Client: The target is outer membrane protein assembly factor BamE, from unclassified Betaproteobacteria: MKLRTSLIATLLLAACASHSGSGLAPGEARREQVQALMGPPALSWKDADGSVQLAYPLGPAGFDTYMVKLGPDGRLQSIANVLDEQTFARIRAGMTKDEVLRLIGPPDYSRSAYFKARDELAWEWRFREIYGNPARFAVLFDATAGSVRNTMILPEHYPKD

The starting minibinder is: MAELSEAEKDQYEFMADYYFVMDPEALEKYKNAKTDEERYAVLDELFKENGDDPEEIRRDARR

This is the structural model for those sequences.
Amino acid sequence: MKLRTSLIATLLLAACASHSGSGLAPGEARREQVQALMGPPALSWKDADGSVQLAYPLGPAGFDTYMVKLGPDGRLQSIANVLDEQTFARIRAGMTKDEVLRLIGPPDYSRSAYFKARDELAWEWRFREIYGNPARFAVLFDATAGSVRNTMILPEHYPKD
Amino acid sequence: MAELSEAEKDQYEFMADYYFVMDPEALEKYKNAKTDEERYAVLDELFKENGDDPEEIRRDARR
């Protein structure tokens, strides 16, 4: 009895939250197991075929957004960090805000920019380039229509002096 | 030009980052400025050239 109680407490402590979803079994894990490990998603989508997508934005350091896909059978298909240049390249002029959110999750809204002369809203995500250097990705919207005009990659800082 | 607050300087630089991507000449002038007065005068002109109103940018920083 004492040994089993200690083992249960130890196992509970070892089940810490994981932003990356490490330890989930593709093809087996279901939404309940995903949310038990990764917490509640910031956004979710359900498609007509019954498949589900969950967004886990801006991890502990603010550089990673994980997208979780569950098939129509409710089983985990994939977990991927979507803040990379390959995914950014899929964002095209004319896309809506919802389409952008579906691809890369919510931005850091505290770092939004509005350019009044052009009626243009910028959303930003921080990400790491392939060598690990921090950078900023921006999506520029027509602020009235809510459609993408352009995207940019900015350095973390511009040098002075 | 009037002395800018730290919040106004921060807002100027945040907005200017979006213009520096497409205007390396403006970035060079900004980097080479010797005083804050000269530096933020470069940004005032950059904003005006892009159709922005620097007074509105300063006002937004004060909110």

Consultant: All structures and binding effects here are inferred by computation rather than observed.

Client: The first trial puts serine in place of binder Asp10, which has no steady target contact, and leucine in place of Asp52, a loop residue grazing target Ala117. Is this better, worse or the same for binding?

Consultant: Far worse, by prediction. No reliable binding pose emerges, and the two mutations can't be separated here.

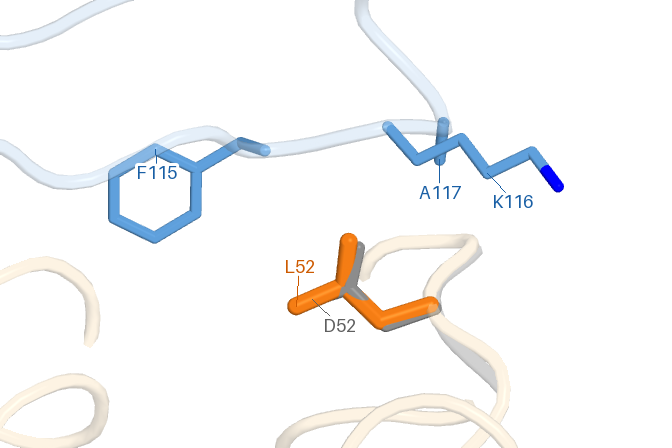
Leucine in place of Asp52, overlaid on the earlier pose near target Phe115, Lys116 and Ala117, with the old side chain gray, the new one orange and target residues blue. These views use one predicted model apiece and draw its polar contacts as dashes; the text follows the consensus of the predictions, so the two can differ.

Client: In the binder's first helix, Phe14 rests against target Arg111, Ser112, Ala113 and Glu124, and Met15 against target Phe115. What do lysine in place of Phe14 and tryptophan in place of Met15 do to affinity?

Consultant: They lower predicted affinity sharply, leaving the pose uncertain. Burying a charge or crowding the interface could each be responsible.

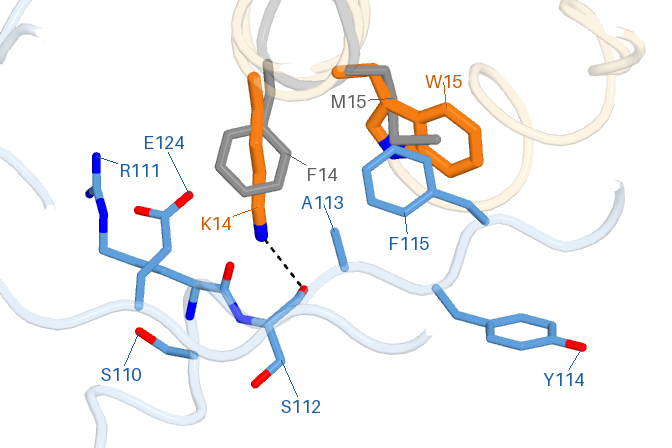
Lysine in place of Phe14 and tryptophan in place of Met15, with target Arg111 to Phe115 and Glu124.

Client: Would you expect asparagine in place of Asp52, the residue brushing target Ala117, to loosen the hold?

Consultant: Yes, the modelled hold loosens, although asparagine hydrogen-bonds to the backbone of target Lys116. The lost negative charge may matter beside that lysine.

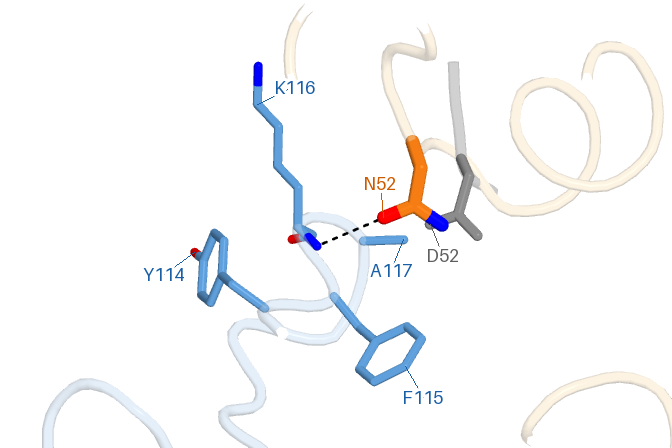
Asparagine in place of Asp52, with target Phe115, Lys116 and Ala117.

Client: Rate leucine in place of Phe14, whose ring lies against target Arg111, Ser112, Ala113 and Glu124.

Consultant: Beneficial, the predictions say, so this becomes the parent sequence. Leucine touches just Arg111 and Ala113 on the target. Perhaps a smaller hydrophobic side chain fits more comfortably than the ring.

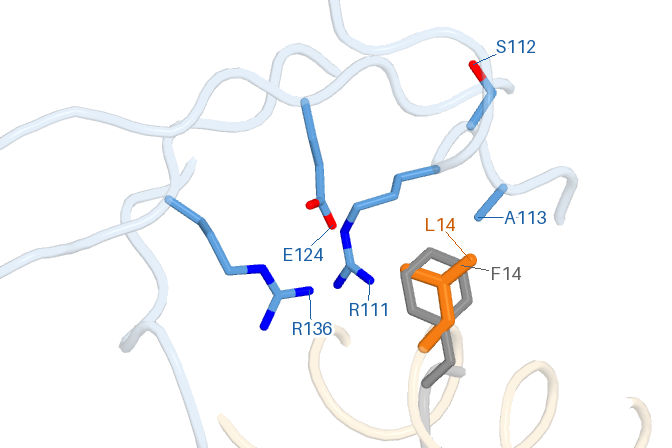
Leucine in place of Phe14, with target Arg111, Ser112, Ala113 and Glu124.

Client: Binder Lys34 sits in a loop with no lasting target contact. Say whether arginine in its place raises binding.

Consultant: It doesn't; computed binding is about flat. Arginine keeps the charge and likewise finds no steady partner. Lys34 stays.

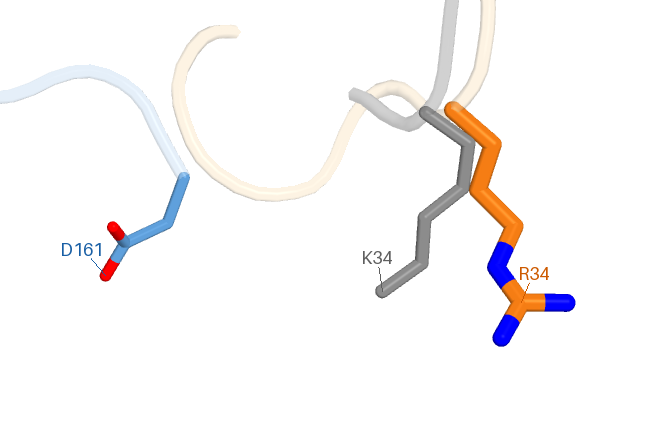
Arginine in place of Lys34, with target Asp161.

Client: Binder Asp52 now lightly touches target Phe115, Lys116 and Ala117. With only leucine in its place, is the variant worse than the parent sequence?

Consultant: Yes, it is predicted to be far worse, with no dependable pose. This mutation is enough on its own, plausibly because it removes both charge and side-chain hydrogen bonding.

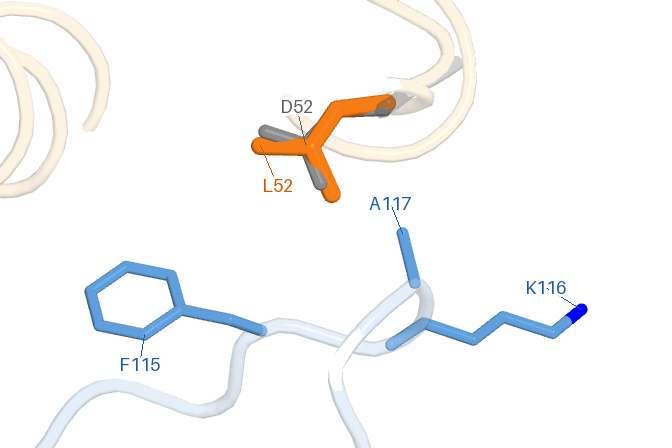
Leucine in place of Asp52, with target Phe115, Lys116 and Ala117.

Client: In the first helix, Tyr19 lies against target Phe115 and hydrogen-bonds to target Arg118, while Phe20 meets target Tyr158. How do glutamine in place of Tyr19 and tryptophan in place of Phe20 compare with the parent sequence?

Consultant: Predicted binding is much worse. Tryptophan still meets Tyr158, but glutamine only skims Phe115 and Arg118, and binder Tyr18 stops packing against target Glu124. Lost aromatic packing may contribute, though neither mutation is isolated.

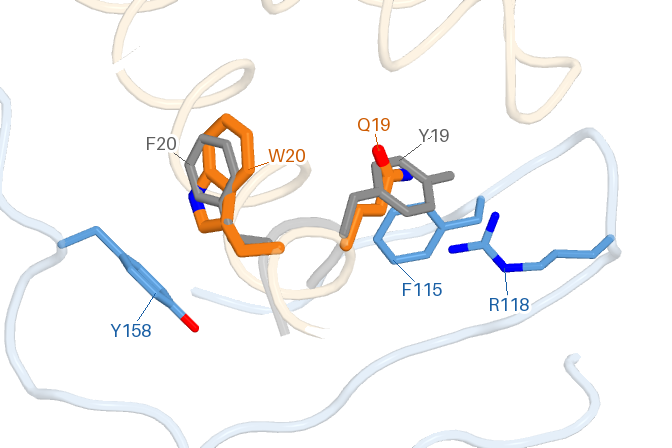
Glutamine in place of Tyr19 and tryptophan in place of Phe20, with target Phe115, Arg118 and Tyr158.

Client: Arg39, in the binder's third helix, leans on target Lys160, and Asp52 grazes target Phe115 to Ala117. What does tyrosine in place of each do to affinity?

Consultant: Computed affinity falls steeply, and no convincing pose remains. That fits a need for charge at position 52, but losing Arg39 could also hurt.

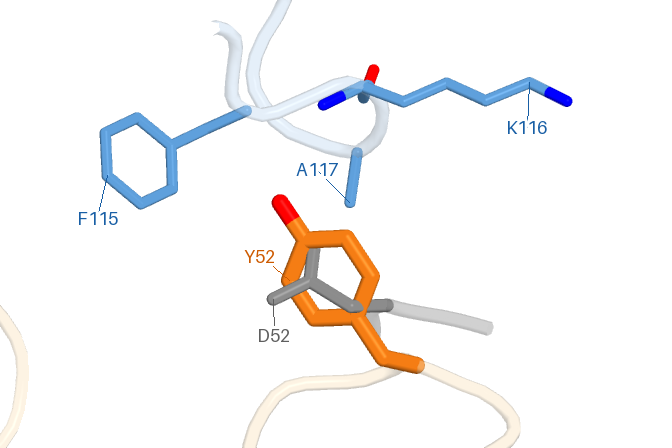
Tyrosine in place of Asp52, with target Phe115, Lys116 and Ala117.

Client: Met22, in the first helix, has no steady target contact, and Tyr30, in the second, rests on target Lys160. Would threonine in place of Met22 and phenylalanine in place of Tyr30 loosen the hold?

Consultant: No, the predicted hold tightens, and both join the parent sequence. Threonine makes no steady contact, and phenylalanine still rests on Lys160, so the hydroxyl seems dispensable. Binder Gln11 and Asp52 gain hydrogen bonds to the backbones of target Ser112 and Lys116 respectively, while binder Leu14 loses target Ala113. The binder may settle differently, but neither mutation can take sole credit.

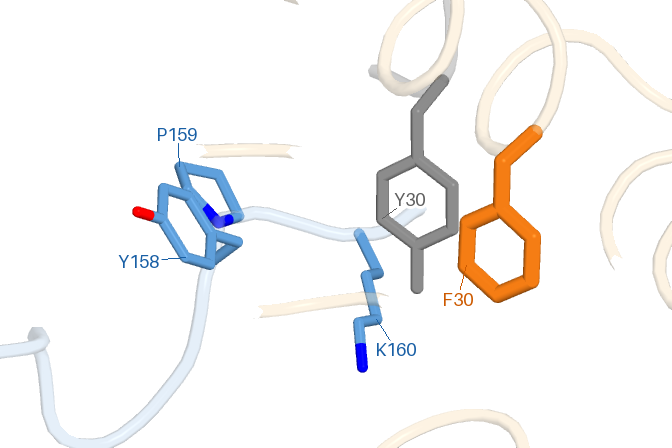
Phenylalanine in place of Tyr30, with target Tyr158, Pro159 and Lys160.

Client: Binder Met15 now contacts target Ala113 and Phe115, and Asp52 bonds to the backbone of target Lys116. Rate aspartate in place of Met15 together with valine in place of Asp52.

Consultant: Very harmful, by prediction, with no trustworthy pose. One puts charge against a nonpolar patch and the other removes it beside a lysine; either could explain this.

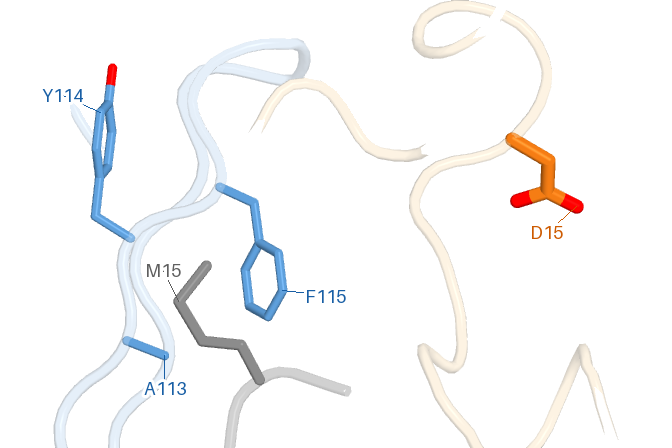
Aspartate in place of Met15, overlaid on the earlier pose, with target Ala113, Tyr114 and Phe115.

Client: Lys31, in the second helix, skims target Pro159, Lys160 and Asp161, while Asp52 has its bond to target Lys116. Say whether methionine in place of Lys31 plus glutamate in place of Asp52 raises binding.

Consultant: It does in the prediction, so the parent sequence takes both. Methionine settles against target Pro159. Glutamate lies along target Phe115 and Lys116 and hydrogen-bonds to the backbones of Lys116 and Ala117. Binder Leu14 regains target Ala113, while binder Gln11 and Val21 lose target Ser112 and Met152 respectively. A nonpolar partner for proline and a longer acidic side chain may both help.

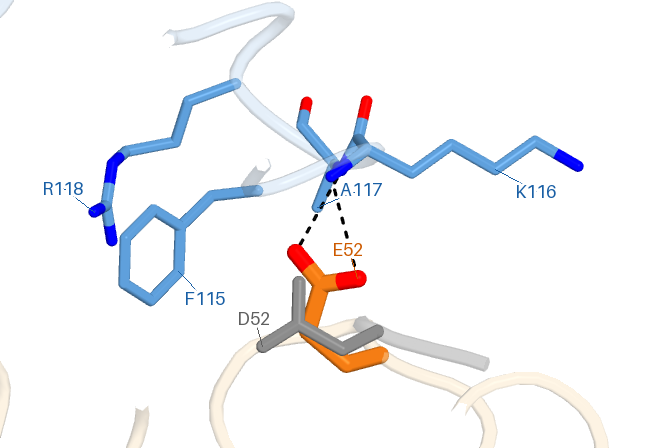
Glutamate in place of Asp52, with target Phe115 to Arg118.

Client: Neither Asp10, in the first helix, nor Leu43, in the third, steadily touches the target. Is a variant with glutamate in place of Asp10 and valine in place of Leu43 worse than the parent sequence?

Consultant: Yes, far worse as modelled. Neither new residue makes steady contact, yet the pose shifts: binder Leu14 loses target Ala113, and Glu52 no longer packs against target Lys116. The contacts don't explain the shift; valine, which suits helices less well, might disturb the fold.

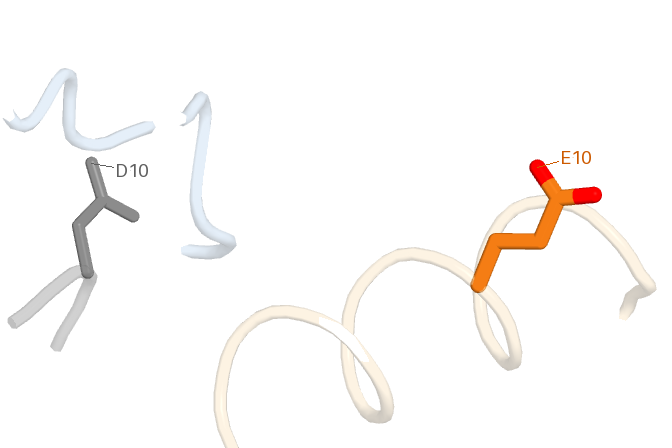
Glutamate in place of Asp10, with the old binder overlaid on the new pose and no target residue near enough to draw.

Client: Binder Arg39 rests against target Lys160. Is lysine in its place better, worse or the same?

Consultant: Worse, in predicted binding. The new lysine hardly reaches Lys160. Charge is unchanged, so arginine's length and broad tip probably matter.

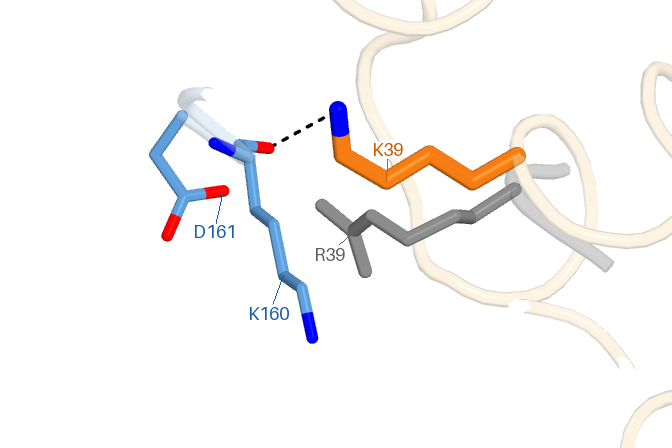
Lysine in place of Arg39, with target Lys160 and Asp161.

Client: Tyr18, in the first helix, nestles among target Phe115, Ala122, Ala138, Leu140, Met152 and Leu154 and hydrogen-bonds to target Glu124. What does lysine in its place do to affinity?

Consultant: It greatly lowers expected affinity, and the pose becomes unreliable. A flexible, charged chain presumably cannot replace a ring on this hydrophobic strand surface.

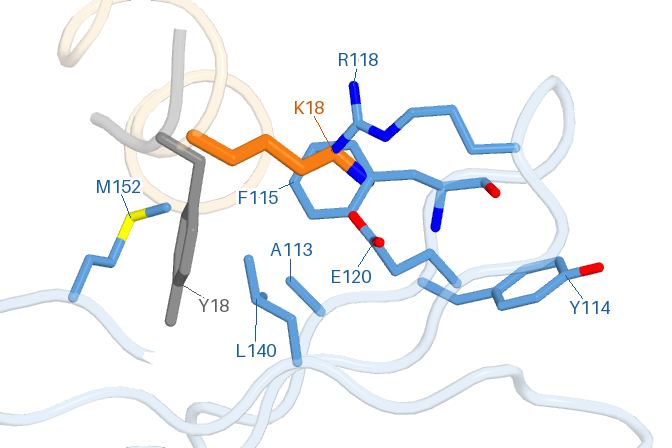
Lysine in place of Tyr18, overlaid on the earlier pose, with target Phe115, Leu140 and Met152.

Client: Binder Tyr19 lies against target Phe115, and Gly51, in a loop, brushes target Ala117. Would tryptophan in place of Tyr19 and methionine in place of Gly51 loosen the hold?

Consultant: Yes, the predicted hold loosens greatly, with no credible pose. The larger ring may not fit, or the loop may need glycine's flexibility.

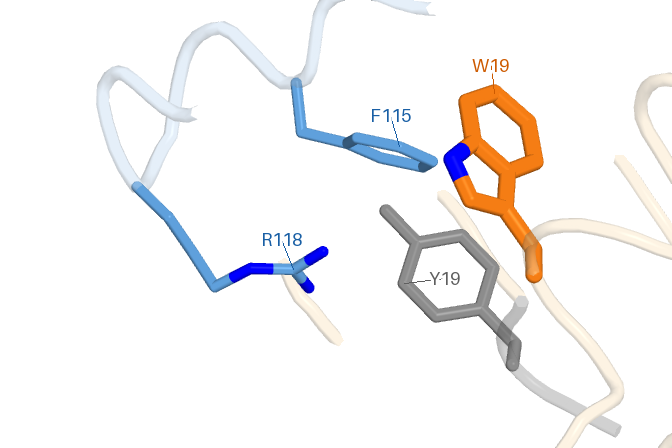
Tryptophan in place of Tyr19, overlaid on the earlier pose, with target Phe115 and Arg118.

Client: Binder Leu14 contacts target Arg111 and Ala113, and Tyr19 contacts target Phe115. Rate glycine in place of Leu14 with glutamate in place of Tyr19.

Consultant: Very harmful, the predictions indicate, and the pose is unresolved. Both remove hydrophobic surface, and glycine may also weaken the helix.

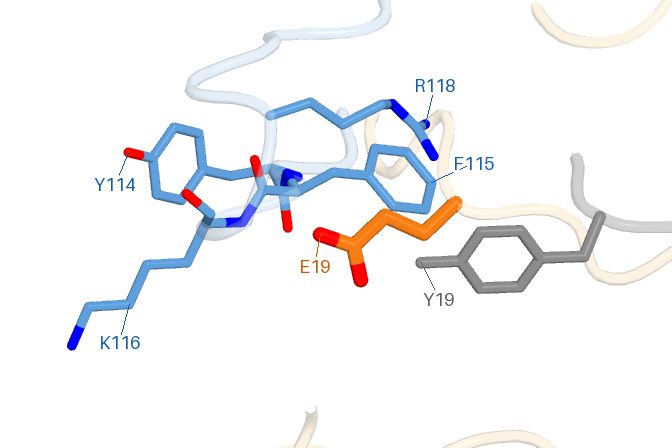
Glutamate in place of Tyr19, overlaid on the earlier pose, with target Phe115, Lys116 and Arg118.

Client: Which design is best overall?

Consultant: The one carrying Leu14, Thr22, Phe30, Met31 and Glu52. It is predicted to bind far better than the start, with a confidently modelled interface: MAELSEAEKDQYELMADYYFVTDPEALEKFMNAKTDEERYAVLDELFKENGEDPEEIRRDARR

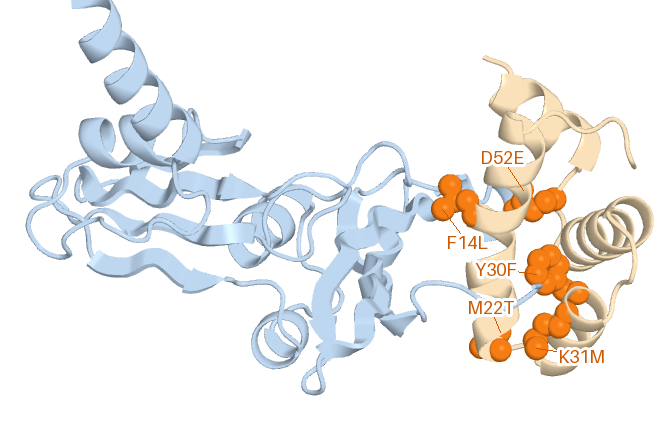
The whole final complex, with the target pale blue, the binder pale orange and side chains that differ from the start as orange spheres.

Client: What does this target want from a binder?

Consultant: The predictions favor a first helix with Tyr18 on the target's hydrophobic strands, bonded to target Glu124. Beside it they favor leucine at binder position 14, with Met15 and Tyr19 against target Phe115, though those last two change only in paired mutations.

Along the target's loop, the favored design sets Phe20 and Leu27 against Tyr158, Met31 against Pro159, and Phe30 and Arg39 against Lys160. Binder Glu13, Asp17 and Glu56 form salt bridges with target Lys160, Arg136 and Lys116 respectively, although no trial tests them. Binder position 52 does best with an acidic side chain reaching the target backbone at Lys116 and Ala117.

The predictions argue against uncharged residues at binder position 52, lysine at 18 or 39, and assuming that residues away from the interface are free to change.